Tuning a nanobody against a PqqD family protein

The target is an HPr-rel-A system PqqD family protein from the Bacteroidota/Chlorobiota group: MPTLKIKTDIAISDTGFVFIPSTGDSFSVNPMGAELINLIKQGKQVDDIKKKILSSYTIDPATFEKDYYDFVRQLKQYNLLTEK

The starting binder is a nanobody of 121 residues: QWQLVESGGGLVQAGGSLRLSCTASGFIFSIYAFGWYRQTAGNEREWVAFIFDTGTTFYADSVEGRFTISRDNAKNTVYLQMNSLKPEDTAVYYCAARVASSRLISRPLYWGQGTPVTVSS

Co-folded model of the target and the binder:
């Protein structure tokens, strides 16, 4: 399974604002989105990320699967991610 | 409905200063993050400065040390103090607001109309 990695420094406020100093791009995340970014920064594998989120949040697994891949796709659009 | 109105633009000689203002109306200003962006003819908007709801600031390399972004939550206003202006700073300057997300991830929703700045050599 590929491991995702954040390629650059990002700044995250505790209220969910994200800023990318290298490009000036910004976006907002909800609490689950902030946790996903932190787990990716910690180098967690995709399967471990999914297990952690499904154990911590009341969310339908199929809905989370779709949302997770959309989230990763958007982070790739910001050129924030590599795969291992 | 959100409105962002920029003001303070104009014509200034190189080496001069301008202070841009961005006044927000409609909602609770203190929980938003804001940015200043600029656009020259035929180019994409580029970021200039950004400020979190907490007051943490960020600057593009081209303006760091010359420009200062700040906010006054009591006046619902974000400022861009522009010092030591150069002809290269000539652009239309836009204010933008970033709102907190109810979704996993979301992009900013609000842009102002822009205020033109011309720096003569």
């Amino acid at each position: 399974m590929p491991t995702l990695k954040i390629k650059t420094d990002i700044a995250i406020s505790d209220t969910g604002f994200v800023f990318i100093p290298s490009t000036g791009d910004s976006f907002s995340v909800n609490p689950m989105g902030a946790e996903l970014i932190n787990l990716i920064k910690q180098g967690k594998q995709v399967d471990d990320i999914k297990k952690k989120i499904l154990s911590s949040y009341t969310i339908d697994p199929a809905t989370f699967e779709k949302d997770y891949y959309d989230f990763v796709r958007q982070l790739k659009q910001y050129n924030l991610l590599t795969e291992k | 409905q959100w409105q962002l109105v920029e003001s303070g633009g104009g014509l200034v000689q190189a080496g001069g200063s301008l202070r841009l203002s961005c006044t927000a109306s409609g909602f609770i200003f203190s929980i938003y993050a804001f940015g200043w962006y600029r656009q020259t003819a035929g180019n994409e908007r580029e970021w200039v400065a950004f400020i979190f709801d907490t007051g943490t600031t960020f600057y593009a390399d081209s303006v760091e040390g010359r420009f200062t972004i700040s906010r006054d939550n009591a006046k619902n206003t974000v400022y861009l103090q522009m010092n030591s202006l150069k002809p290269e700073d000539t652009a239309v300057y836009y204010c933008a607001a970033r709102v907190a997300s109810s979704r996993l991830i979301s992009r900013p929703l609000y842009w102002g109309q822009g205020t033109p700045v011309t720096v003569s050599s």

Residues are numbered sequentially along each chain, not by an antibody scheme. The site has two parts. Target strands bearing A11, F17 and F19 meet the binder's aromatic W47, F50, F52 and F58, from the framework and the CDR2 loop. The binder's CDR3 loop follows target S26 through N30 and reaches helical residues such as M32, L36 and F71.

All structures and binding outcomes here are computed predictions, with no measurements behind them. Each trial makes swaps in the reference, meaning the best design so far.

Trial 1. Which way does F52V+R107K move binding to the target?

Prediction: binding deteriorates sharply. In the reference, binder F52 lies against target A11, S13, F17 and F19, while binder R107 hydrogen-bonds to target Y78. The variant has no reliable modelled placement. Valine probably covers too little of the strand surface, though lysine may share the blame.

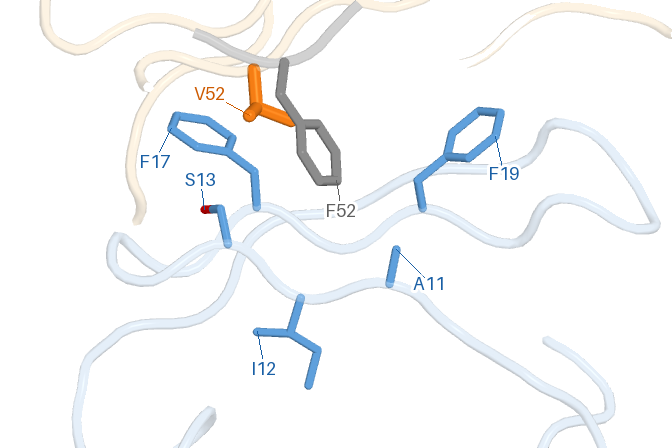
F52V is shown with the old side chain gray, the new one orange, and target residues including A11, S13, F17 and F19 blue. These views use one predicted model apiece and draw its polar contacts as dashes; the discussion ignores those that don't recur across predictions.

Trial 2. Is F58L+L104I bad news for binding?

Prediction: yes, binding suffers greatly, and the complex becomes uncertain. Binder F58 normally covers target A11 and F19, and binder L104 nestles among target M32, L36, D67 and F71. Both replacements are still hydrophobic, which suggests that shape matters at one or both positions.

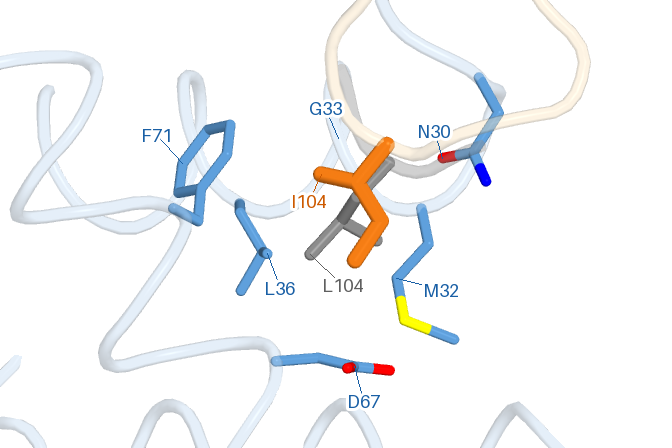
L104I is shown among target M32, L36, D67 and F71.

Trial 3. How should R98G+S101R rank against the reference?

Prediction: far below it, with no dependable binding geometry. Binder R98 rests on target F17 and hydrogen-bonds to target S26, while binder S101 sits against target S28 and V29. Glycine removes a long side chain and arginine may crowd a small space, so either could hurt.

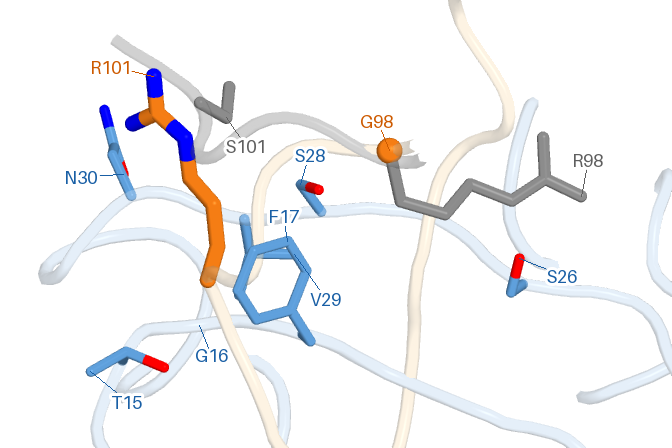
R98G+S101R is laid onto the earlier design's pose, near target F17, S26, S28 and V29.

Trial 4. How does V99A+I105L compare with the reference in affinity?

Prediction: it outperforms the reference, and both CDR3 swaps are carried forward. Binder A99 keeps the backbone hydrogen bond to target S28. Binder L105 meets target F27, V29, F71 and Q74, just as isoleucine does. These unchanged partners do not explain the gain. Leucine branches farther from the backbone and may fit more comfortably, but this trial cannot separate the swaps.

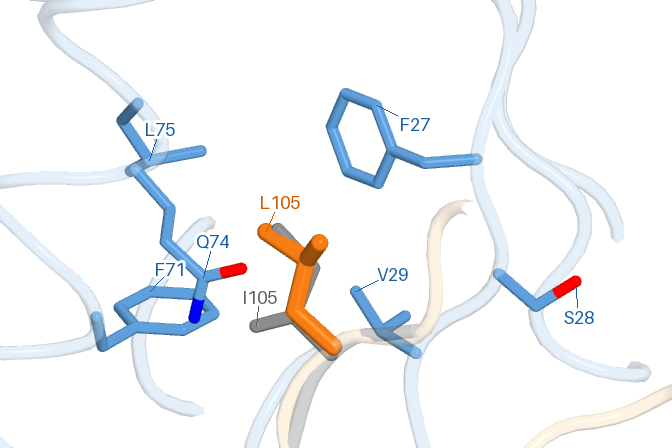
I105L is shown beside target F27, V29, F71 and Q74.

Trial 5. In which direction does binding change with R103H+L104V?

Prediction: it deteriorates severely, leaving no trustworthy model of the complex. In the reference, binder R103 and L104 both form backbone hydrogen bonds with target N30. The new residues could do so in principle, but valine is shorter than leucine and may fail to reach the target's helices.

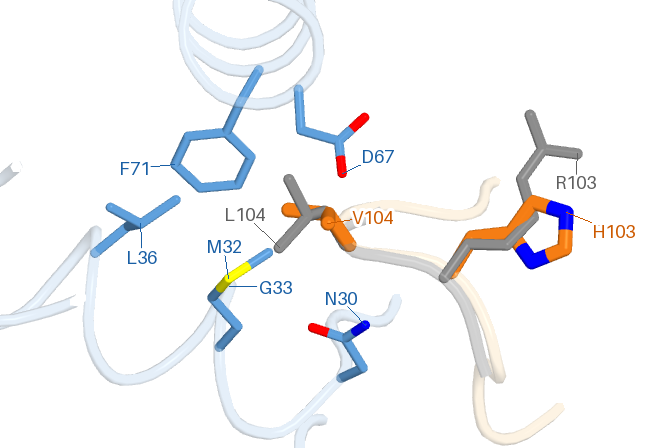
R103H+L104V is shown with target N30, M32, L36 and F71.

Trial 6. Is T54D+P108R bad news for binding?

Prediction: no, binding rises, and this variant becomes the reference. Neither binder T54 in CDR2 nor P108 in CDR3 has a steady target contact. Afterward, D54 only grazes target S13, and R108 still has no lasting partner. The contacts leave the gain unexplained, although replacing a proline could change how the loop settles.

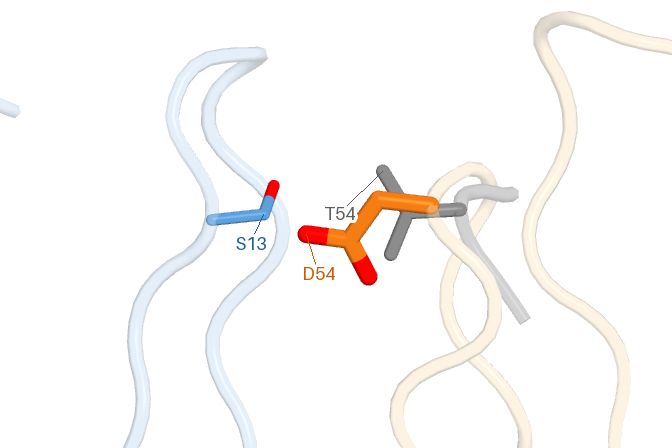
T54D is shown next to target S13.

Trial 7. Where does A33L+R103T rank against the reference?

Prediction: far below it. Binder position 33, in CDR1, still touches target F17, and T103 keeps the backbone bonds to target N30. The losses lie elsewhere: binder W47 lets go of target T23, and binder F50 of target S26. The bulkier leucine may nudge the aromatic face out of position, though threonine could also contribute.

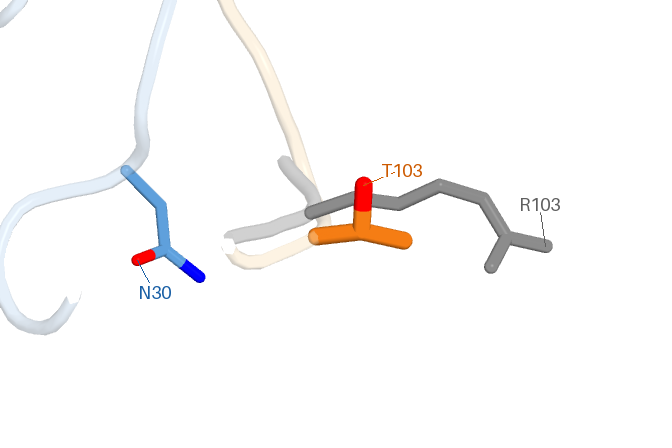
R103T is shown next to target N30.

Trial 8. How does the affinity of I31W+A33D compare with that of the reference?

Prediction: it falls far short, and the binder cannot be placed with confidence. In the reference, binder I31 skims target F17 and A33 sits against it. Aspartate would put a charge beside that nonpolar ring, which is usually costly, and tryptophan adds bulk nearby.

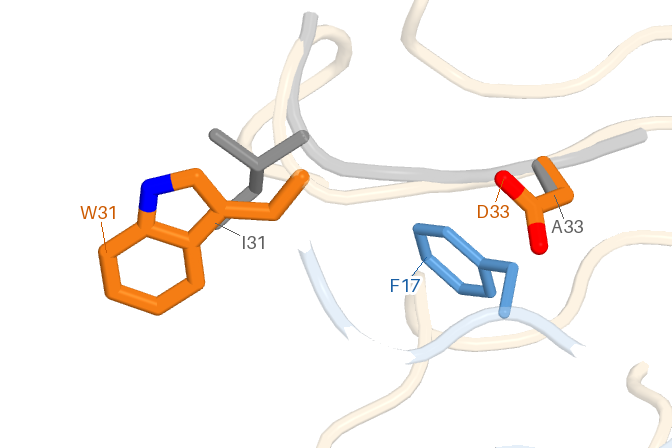
I31W+A33D is laid onto the earlier design's pose, beside target F17.

Trial 9. Which way does binding go with F58T+R98A?

Prediction: steeply downward, with no reliable bound arrangement. Threonine removes the binder ring that covers target A11 and F19. Alanine removes an arginine that, in the current reference, spans target F17, S26, F27 and S28. Together they probably give up too much contact surface.

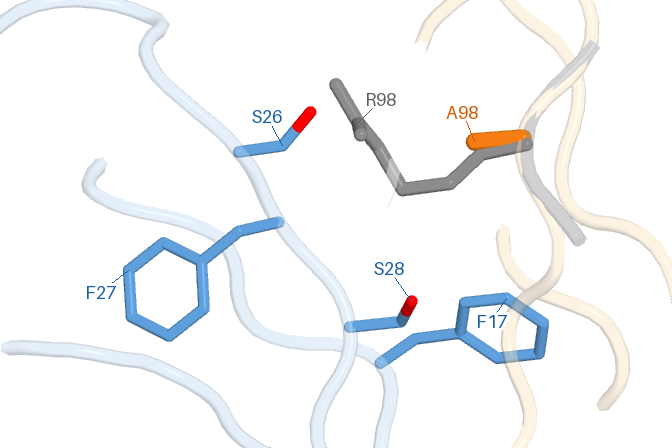
R98A is laid onto the earlier design's pose, with target F17, S26, F27 and S28.

Trial 10. Does S101W+L104N spell trouble for binding?

Prediction: yes, binding suffers badly, and the binder's position becomes uncertain. Tryptophan may not fit where binder S101 meets target S28 and V29. Asparagine is near leucine in size, but its polar amide seems a poor partner for target M32, L36 and F71.

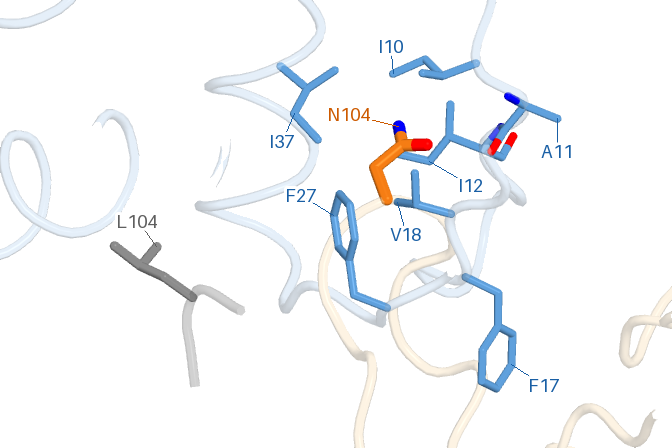
L104N is laid onto the earlier design's pose, with target residues including I10, I12, F17, F27 and I37.

Trial 11. How should D53S+S102T be ranked against the reference?

Prediction: below it. In CDR2, binder S53 keeps the hydrogen bond to target T15 but loses aspartate's close fit against target T15 and F17. Binder T102 preserves the backbone bond to target N30, while binder W47 no longer leans on target T23. The lost packing may explain the decline, since hydrogen bonds survive at both swapped positions.

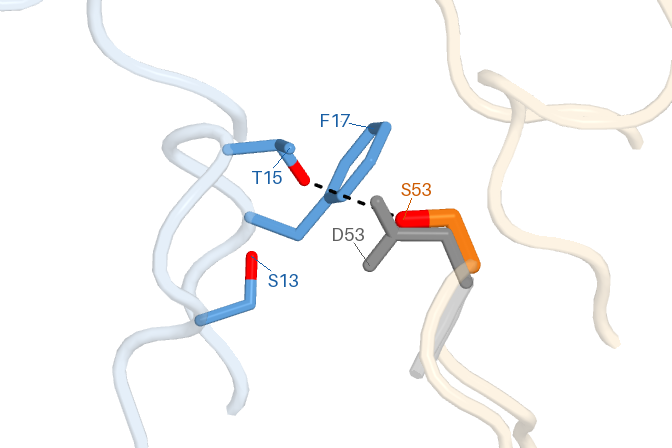
D53S is shown with target S13, T15 and F17.

Trial 12. How does R103Q+L105H measure up to the reference in affinity?

Prediction: it falls far short. Binder L105 sits snugly against target F27, V29, F71 and Q74, whereas histidine only brushes target S28, D70, F71 and Q74. Binder Q103 still bonds to target N30 but loses the backbone-to-backbone pairing, and binder W47 loses its bond to target T23. A polar ring probably suits the largely hydrophobic patch poorly, though both swaps may matter.

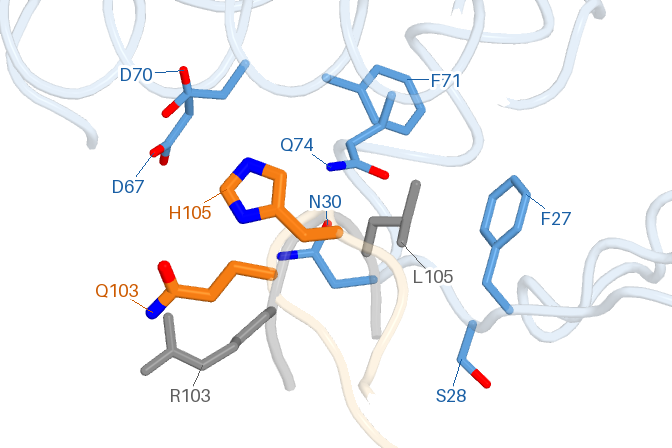
R103Q+L105H is shown with target F27, N30, F71 and Q74.

Trial 13. In which direction does A99G+R107N shift binding?

Prediction: binding improves, and both swaps join the reference. Binder G99 retains the backbone bond to target S28, which needs no side chain. Binder N107 gives up arginine's hydrogen bonds to target Q77 and Y78 and only skims target F27 and Y78. The contacts do not account for the improvement, but they suggest that those arginine bonds are dispensable.

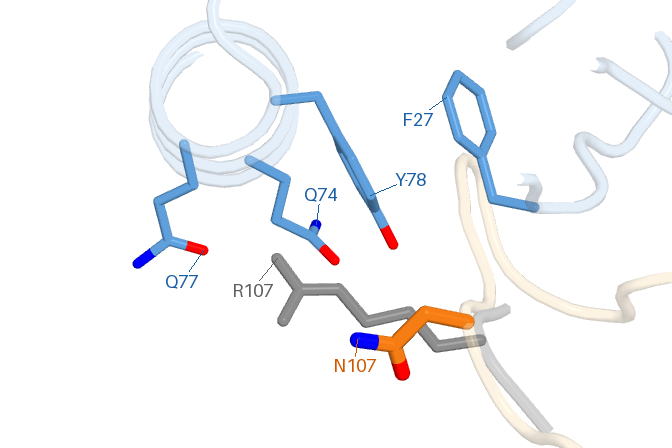
R107N is shown near target F27, Q74, Q77 and Y78.

Trial 14. Is R98G+A100P bad news for binding?

Prediction: yes, binding suffers. Binder G98 loses the hydrogen bonding to target S26 and retains only a faint contact with target F17. Binder position 100 trades light contact with target F17 and S28 for light contact with T15.

The surrounding interface shifts too. Binder I31, W47 and F50 gain contacts with target T15, P21 and F17 respectively, while W47 leaves target T23 and binder F52 leaves target V18. A modelled complex can thus form without R98, but the new contacts apparently do not repay the losses.

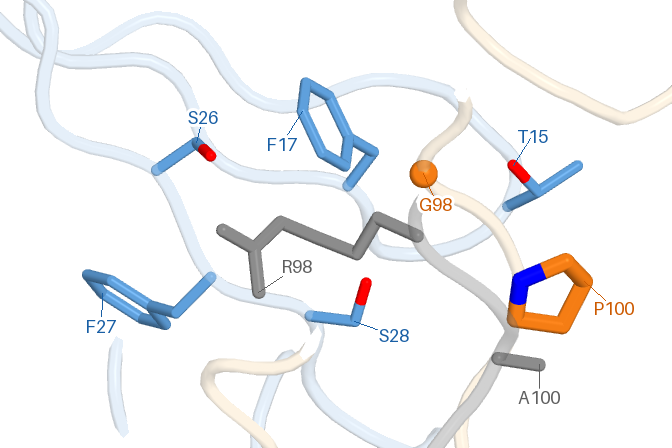
R98G+A100P is shown with target T15, F17, S26 and S28.

Trial 15. Where should D53N+L105I rank relative to the reference?

Prediction: below it. Binder N53 still hydrogen-bonds to target T15 and touches target F17, but fits less closely against T15. Binder I105 keeps leucine's partners, while binder W47 loses hold of target T23. The result agrees with earlier hints favoring aspartate at 53 and leucine at 105, without isolating either.

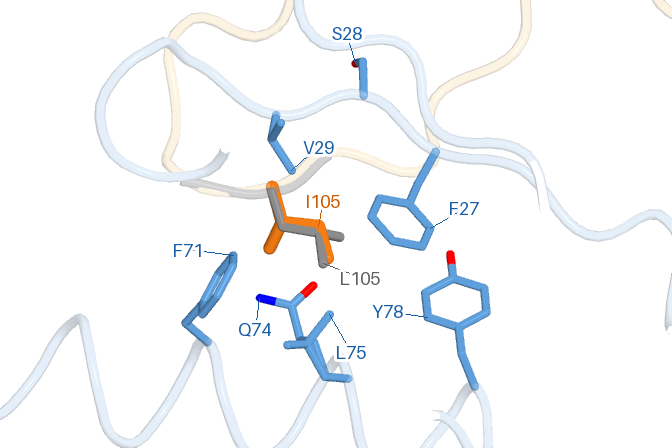
L105I is shown among target F27, V29, F71 and Q74.

Trial 16. How does L105A+N107E compare with the reference in affinity?

Prediction: it falls far short, and no convincing complex emerges. Alanine is probably too small to fill the space binder L105 occupies among target F27, V29, F71 and Q74. Binder N107 makes only glancing contacts, but a negative charge there could carry its own cost.

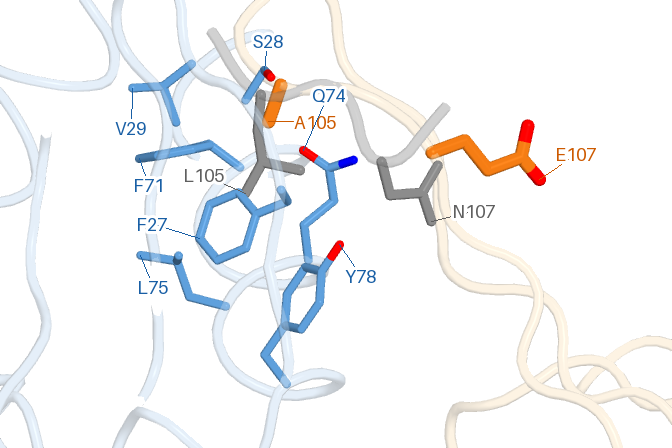
L105A+N107E is shown with target F27, V29, F71, Q74 and Y78.

Trial 17. Which way does R98K+S101L move binding?

Prediction: binding deteriorates sharply, with no dependable placement. Lysine keeps the charge of binder R98 but lacks its flat guanidinium group, which may be what suits target F17 and S26. Leucine at 101 may instead crowd target S28 and V29, so the cause remains open.

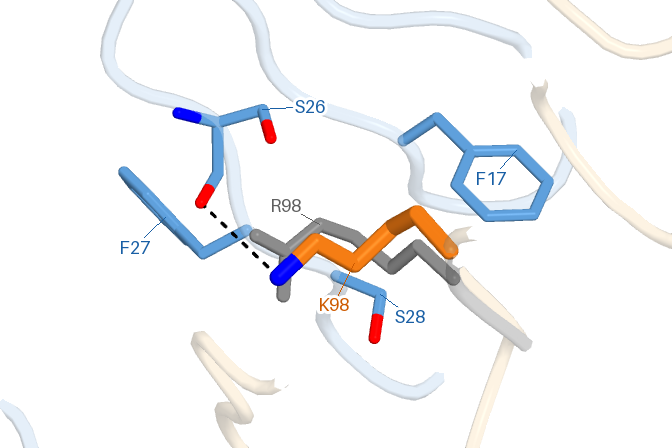
R98K is shown beside target F17, S26, F27 and S28.

Trial 18. Does F52D+L105S mean bad news for binding?

Prediction: yes, binding suffers heavily, and the bound geometry is uncertain. Aspartate replaces the binder ring lying across target A11, S13, F17, V18 and F19. Serine replaces the leucine facing target F27, V29 and F71. Both parts of the site probably lose hydrophobic cover at once.

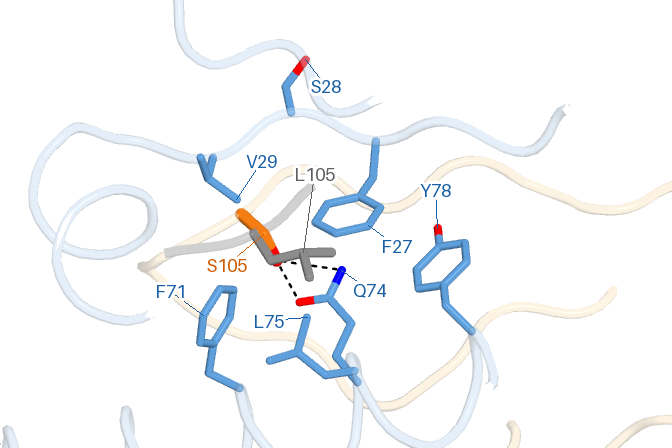
L105S is shown among target F27, V29, F71 and Q74.

The best design overall is the reference from trial 13. It differs from the start by T54D+V99G+I105L+R107N+P108R, with position 99 passing through alanine on the way. It is predicted to bind far better than the start, and its interface is modelled with confidence.

Its sequence is: QWQLVESGGGLVQAGGSLRLSCTASGFIFSIYAFGWYRQTAGNEREWVAFIFDDGTTFYADSVEGRFTISRDNAKNTVYLQMNSLKPEDTAVYYCAARGASSRLLSNRLYWGQGTPVTVSS

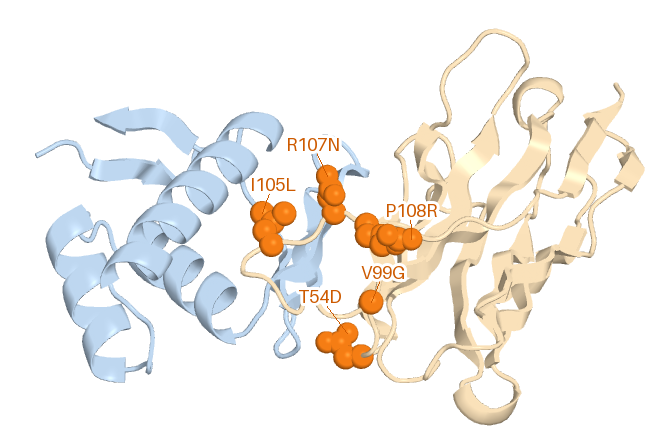
The whole final complex is shown with the target pale blue, the binder pale orange, and side chains that differ from the start as orange spheres.

What, then, does this target want from a binder? Because the swaps come in pairs, preferences at single positions are inferences. Over the target's F17 and F19 surface, the predictions favor an aromatic face made of binder W47, F50, F52 and F58, although W47 and F50 are never varied. Beside it they favor a small alanine at binder position 33 and an aspartate at 53 that meets target T15.

In CDR3, the predictions favor arginine at 98 to reach target S26, small residues at 99 and 101, and leucines at 104 and 105 to fill the hydrophobic surface around target F71. The loop's backbone matters as well, with binder positions 99 and 106 bonding to target S28, and 102 through 104 to target N30. Binder D54, N107 and R108 belong to favored pairs but make little or no direct contact.

The predictions argue against shrinking the rings at binder positions 52 and 58, putting polar or charged groups on the hydrophobic patches, and adding bulk at 33 or 101. Even pairs of conservative swaps can fare poorly, so the favored binder matches this target in side-chain shape as well as in chemistry.